The starting design was a 74-residue minibinder against a DNA-binding transcriptional regulator of the XRE family from Paenibacillaceae, possibly one domain of that protein. Its first helix lay across a helical face of the target, a long loop followed the neighbouring surface, and a short strand paired with a target strand before leading into a second helix. All structures and binding effects described here came from computational prediction, and none was measured.

Target sequence: MLIWMLRSLMADRGIWSGAELARLLEERAGYRLSAPSISALLTQQPRQMKADTLDALCTALDCTPGELWRHTPRGQAEGA

Starting design: SKEERELRAFMKRRSREWIRRIGAEAKANGPPPEENRIDDGPGKYGPITVDDMAEHNRQAREARAQFLAAKANQ

Residues below belong to the binder unless labelled as the target's. Each mutant was built on, and compared with, the working design, meaning the best one up to that point.

The first mutant combined K12→E and E35→L. K12, in the first helix, had formed a salt bridge with target D62, and E35, in the loop, another with target R47. Modelled in complex with the target, the mutant seemed no different as a binder, and the working design stood. E12 made no steady contact, L35 rested against target Q48, and R8 lost its hydrogen bond to the target backbone. Neither salt bridge appeared essential.

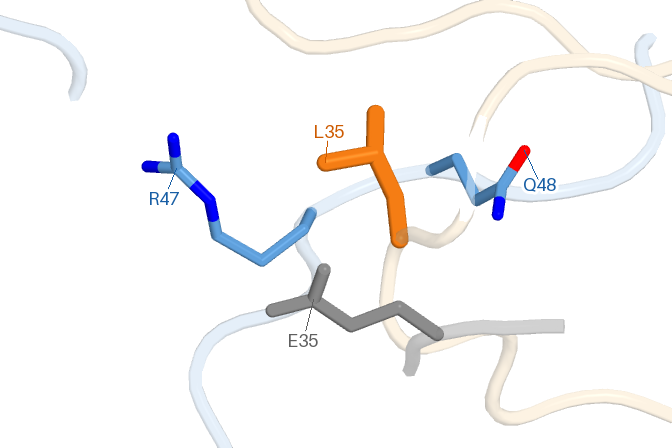
E35→L beside target R47 and Q48, with the old side chain gray, the new one orange and target residues blue. Only one of the repeated predictions is pictured each time, with dashes for its possible hydrogen bonds; the discussion ignores those that don't recur across predictions.

M53→I altered a residue of the second helix that lay against target L2, P65 and W69. The predicted effect on affinity was beneficial, and this became the working design. I53 kept target L2 and W69, while H56 took up the contact with target P65 and N57 left target H71. A branched, less flexible side chain may suit this hydrophobic patch because it gives up less freedom on binding.

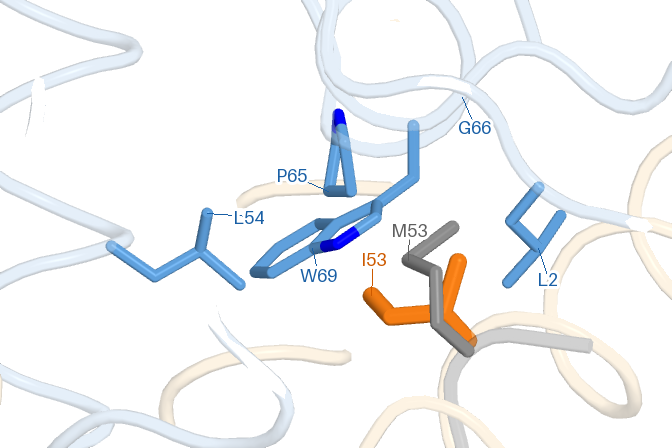
M53→I with target L2, L54, P65, G66 and W69.

K12→L came with E34→Q, replacing the lysine paired with target D62 and a loop glutamate that had no steady partner. Judged against the working design, the mutant's predicted hold was firmer, so both were kept. L12 nestled against target D62 and C63, while Q34 remained free. Nonpolar contact may be worth more here than an exposed salt bridge, though the two substitutions were not separated.

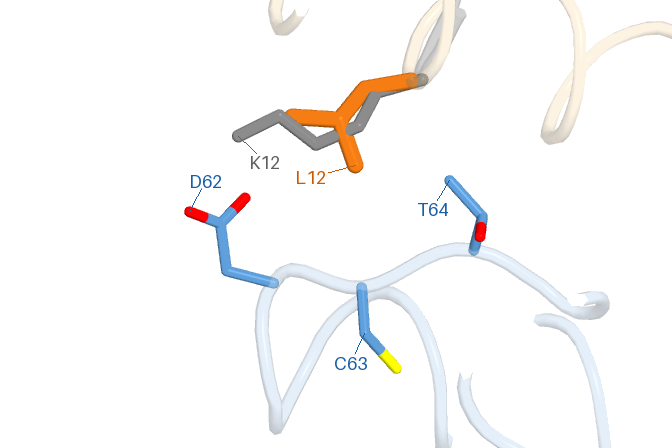
K12→L with target D62, C63 and T64.

P47→K changed a strand residue that only grazed the target from Q48 to A51. In the model this mutant was seemingly a stronger binder, and it was carried forward. K47 lay along target Q48, M49 and K50, although D40 and T49 each lost a contact. Lysine's long aliphatic stem can cover a neighbouring strand, and its backbone fits strand geometry more readily than proline's, either of which could explain the gain.

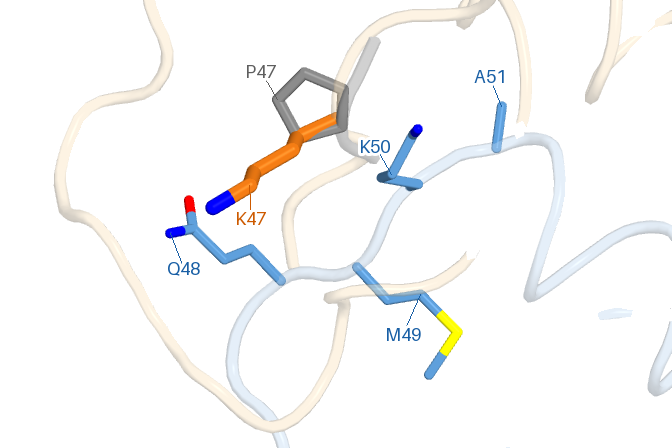
P47→K with target Q48, M49, K50 and A51.

R8→K was paired with K44→D. R8, in the first helix, had sat near the like-charged target R13, hydrogen-bonded to the backbone of target D62 and formed a salt bridge with target E67. K44, in the loop, had bonded through its backbone to target D52. The expected effect on affinity was detrimental, and the mutant was dropped. Both hydrogen bonds survived, but the bridge to target E67 went, as did one between R20 and target D55. Lysine may not span both of arginine's partners, and D44 put a negative charge near an acidic target residue, so either could have been responsible.

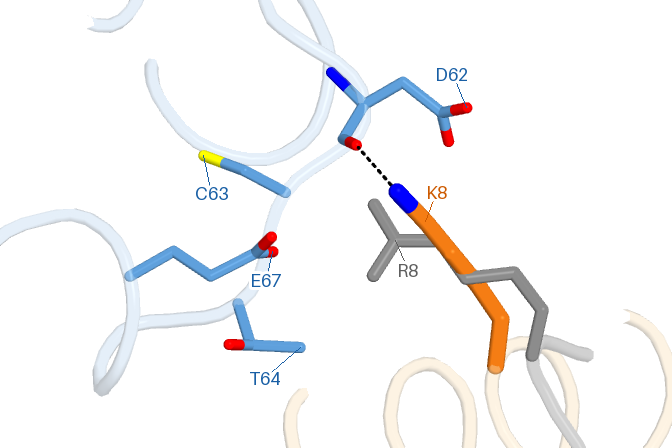
R8→K with target D62, C63, T64 and E67.

W18→F and G41→N replaced a first-helix tryptophan resting on target P65 and a loop glycine whose backbone bonded to target K50. The computed hold was looser than the working design's, and neither was retained. Both new residues preserved those contacts, but R20 lost target D55 and P42 lost target Y31. The smaller ring or an altered loop may have been to blame.

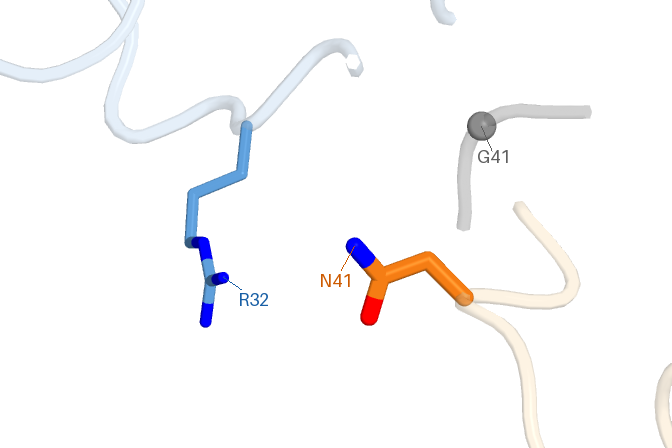
G41→N near target R32, with the old binder laid onto the new pose.

R8→Q, on its own, removed the arginine that linked the backbone of target D62 with target E67. The modelled mutant was seemingly a weaker binder and was set aside. Q8 merely brushed target D62, and a new backbone bond from I38 to target S37 did not compensate. Glutamine is shorter and neutral, suggesting that the position needs reach and positive charge.

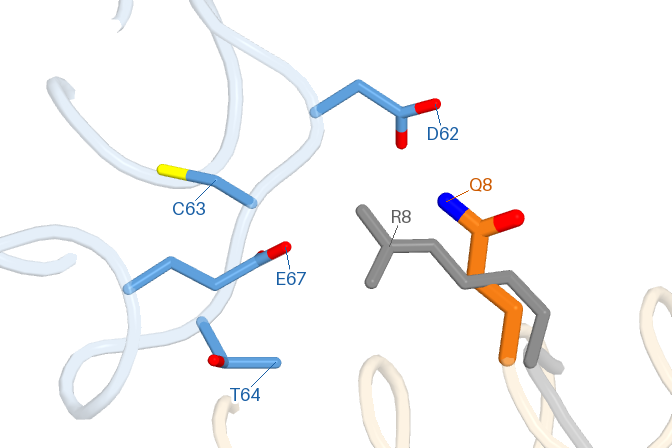
R8→Q with target D62, C63, T64 and E67.

I19→A, I38→L and D39→K arrived together. I19, in the first helix, had sat among target A51, L54, D55 and P65, while in the loop I38 had touched target A40 and L41, and D39 target M49. The predicted effect on affinity was severely detrimental, and all were discarded. The binder could no longer be placed reliably, so there were no new contacts to read. Alanine might have left a cavity where I19 had been, but the loop substitutions could also have contributed.

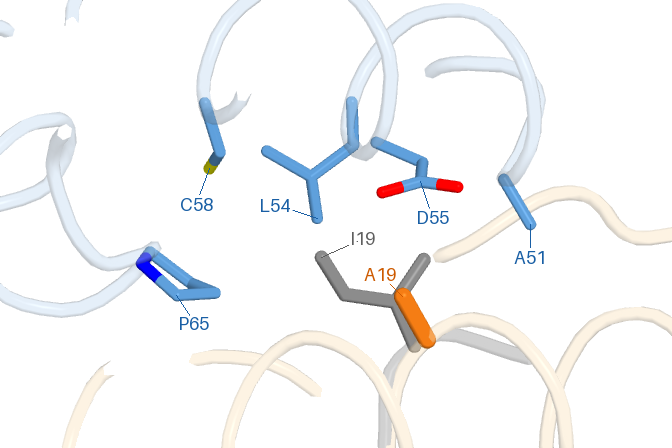
I19→A with target A51, L54, D55, C58 and P65.

G41→P and T49→V changed the glycine bonded to target K50 and a strand threonine that skimmed target R47 and Q48. The predicted hold was neither firmer nor looser, leaving the working design in place. P41 kept the backbone bond, V49 leaned on target Q48, and P42 again lost target Y31. Position 41 evidently did not have to be glycine, and the tyrosine contact may be dispensable or may have been offset by the valine.

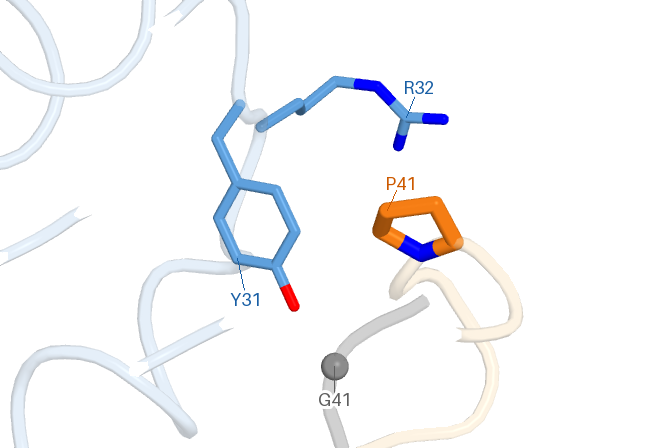
G41→P near target Y31 and R32, with the old binder laid onto the new pose.

R61→V replaced a residue of the second helix with no steady target contact. The mutant appeared no different as a binder in the model and was not adopted. V61 found no partner either, as would be expected at the margin of an interface.

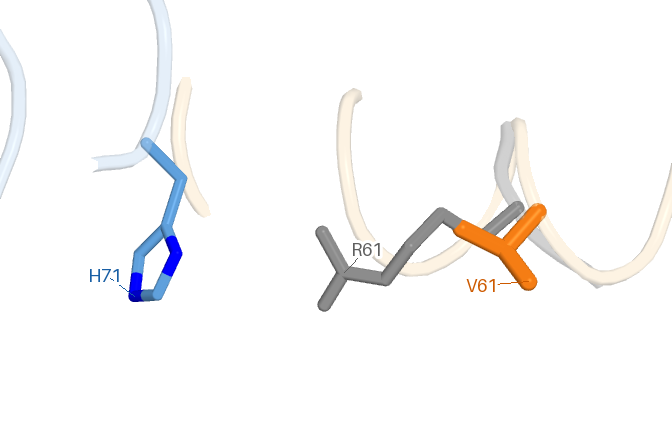
R61→V near target H71.

P42→S was combined with K44→D, affecting the loop's contact with target Y31 and its backbone bond to target D52. The computed effect on affinity was detrimental, and the pair was rejected. S42 made no steady contact, D44 only grazed target Q48, and Y45 lost target A51 and D52. The loop seemed to have shifted, perhaps through losing proline's stiffness or through repulsion between D44 and target D52.

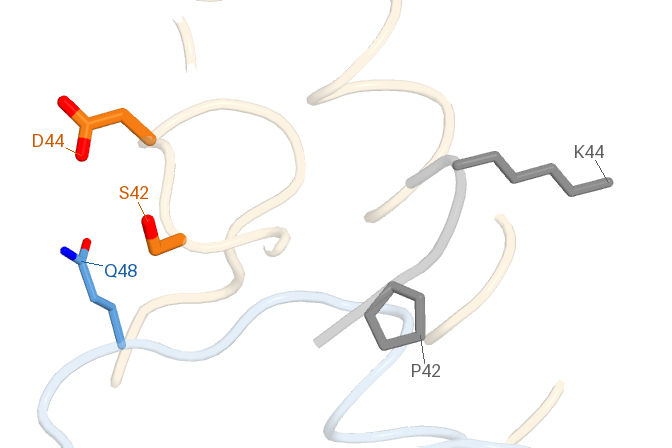
P42→S and K44→D near target Q48, with the old binder laid onto the new pose.

G46→E put a side chain on the glycine just before the strand, which shared a backbone hydrogen bond with target A51. Against the working design, the modelled hold was looser, and glycine stayed. That bond persisted, but K44 lost its bond to target D52, P42 its bond to target Y31, and R20 its salt bridge to target D55. Glycine tolerates backbone angles that other residues resist, so glutamate probably distorted the approach to the strand.

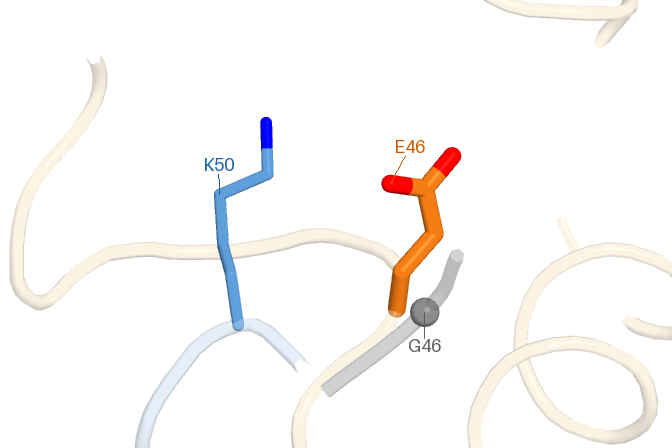
G46→E beside target K50.

R8→L offered a hydrophobic residue in place of the arginine bonded to target D62 and E67. This mutant seemed a weaker binder when modelled and was not kept. L8 made no steady contact. All three replacements of R8 had lost the bridge to target E67 and fared worse, which pointed to the value of arginine's long, branched, charged side chain.

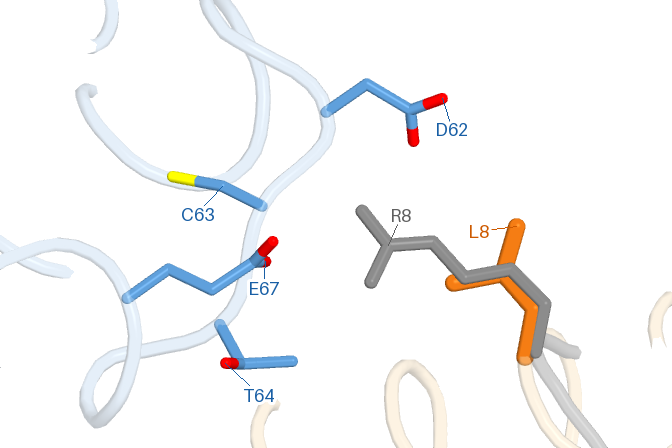
R8→L with target D62, C63, T64 and E67.

E35→P and D52→H replaced acidic residues in the loop and second helix, neither of which had a steady contact in the working design. The expected effect on affinity was beneficial, and both were carried forward. P35 lightly touched target Q48, H52 remained free, and P42 exchanged target Y31 for a backbone bond to target K50. These contacts explain little, though a stiffer loop or reduced negative charge might have helped.

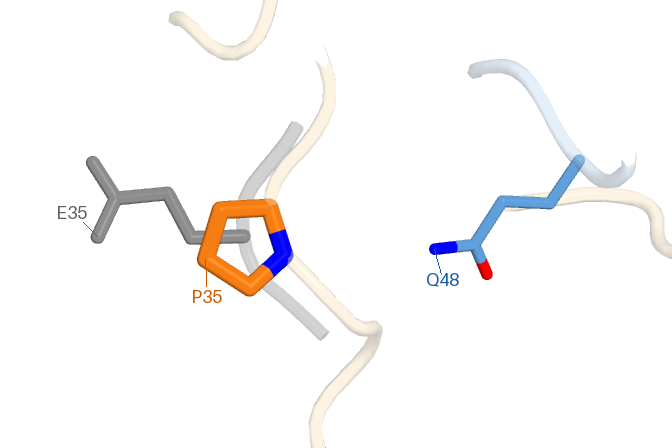
E35→P beside target Q48.

I19→F enlarged the residue seated among target A51, L54, D55, C58 and P65. The predicted hold was far looser, and isoleucine stayed. F19 touched all of these except target A51, while the distant I38 and V50 lost target P46 and W69, respectively. The ring was probably too bulky for the hollow and displaced the binder.

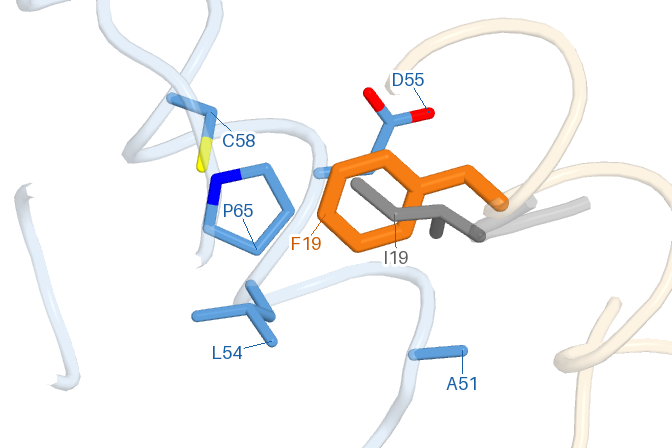
I19→F with target A51, L54, D55, C58 and P65.

K44→Y came with V50→L. K44 had supplied its backbone bond to target D52, and V50, at the start of the second helix, had touched target L2, R47 and W69 and shared a backbone bond with that arginine. The modelled mutant was seemingly a weaker binder and was dropped. Y44 and L50 kept their neighbours but lost both hydrogen bonds, and P42 and Y45 lost backbone bonds too. Either larger side chain could have disturbed the fit of the backbone.

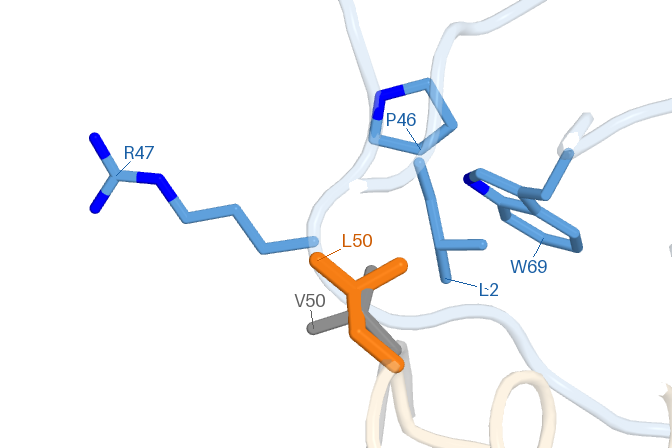
V50→L with target L2, P46, R47 and W69.

S15→Y replaced a small first-helix residue lying against target T64 and P65. The predicted effect on affinity was strongly detrimental, so serine remained. Y15 touched only target P65, L12 lost target D62, and I19 lost target C58 and P65. The tyrosine likely acted as a wedge, lifting the helix away.

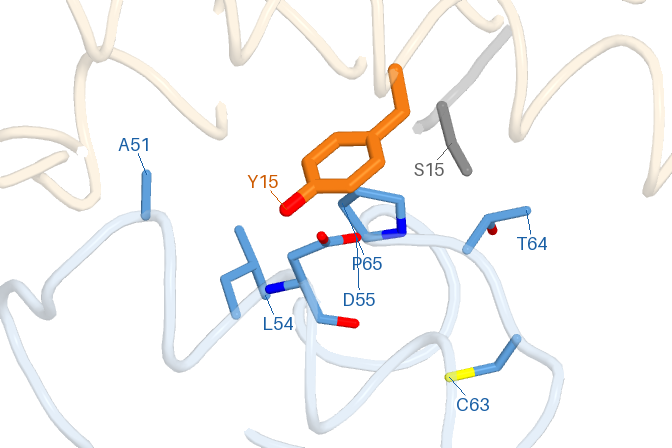
S15→Y with target A51, L54, D55, C63, T64 and P65.

E3→V, G30→P and R37→S were made together. E3, in the first helix, and G30, in the loop, had no steady contacts, while the backbone of R37 bonded to target S37. The computed hold was firmer, and this mutant became the working design. V3 and P30 stayed clear of the target, but the binder's new S37 hydrogen-bonded to target Q48, Q34 engaged target R47 and Q48, and P35 met target R47. I38, D39 and P42 each gave up a contact. The loop seemed to have settled more closely on the target strand, though no single substitution could be credited.

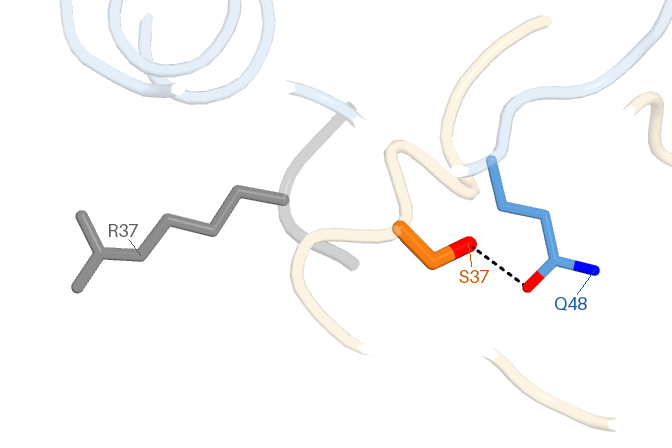
R37→S beside target Q48, with the old binder laid onto the new pose.

S15→H and N57→Y changed the serine against target T64 and P65 and a second-helix asparagine bonded to the backbone of target W69. In the model the mutant seemed a much weaker binder, and it was discarded. H15 kept its neighbours, and Y57 traded the hydrogen bond for contact with target H71. L12 moved from target D62 to T64, W18 lost target P65, and Q34 lost its bond to target R47. Crowding at position 15 would agree with the tyrosine result, but the substitution at 57 may have shared the blame.

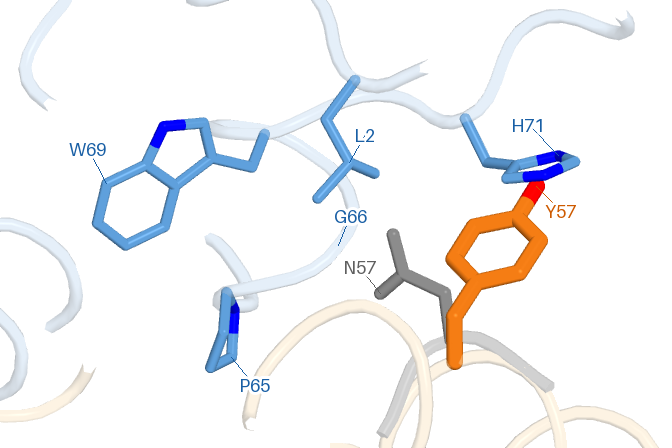
N57→Y with target L2, P65, G66, W69 and H71.

The best design overall therefore carried E3→V, K12→L, G30→P, E34→Q, E35→P, R37→S, P47→K, D52→H and M53→I. It was predicted to bind far better than the starting design, with a confidently modelled interface.

Final design: SKVERELRAFMLRRSREWIRRIGAEAKANPPPPQPNSIDDGPGKYGKITVDHIAEHNRQAREARAQFLAAKANQ

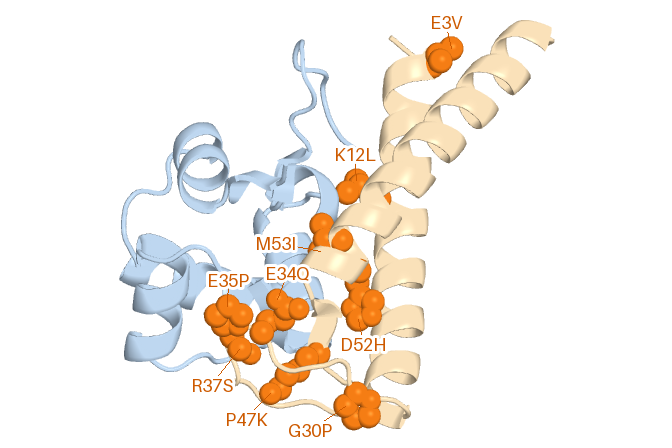
The whole final complex, with the target pale blue, the binder pale orange and side chains that differ from the start shown as orange spheres.

For this target, the predictions favored a first helix that fits closely, with arginine at 8 to reach target D62 and E67, a small residue at 15 against target T64 and P65, and isoleucine at 19 in the hollow around target A51, L54 and P65. Leucine at 12 appeared compatible with that fit. They also favored backbone hydrogen bonding from positions 44 to 50 along target R47 to D52, with glycine at 46 and lysine rather than proline at 47. Compact hydrophobic residues, V50 and I53, suited the patch around target W69, with I53 also covering target L2. With less certainty, since they came in combinations, the predictions favored a proline-containing loop presenting neutral polar residues at 34 and 37 to target R47 and Q48. The clearest things to avoid were rings at 15 and 19, replacement of R8, and glutamate at 46, while every mutant that replaced K44 also fared worse, always alongside another substitution.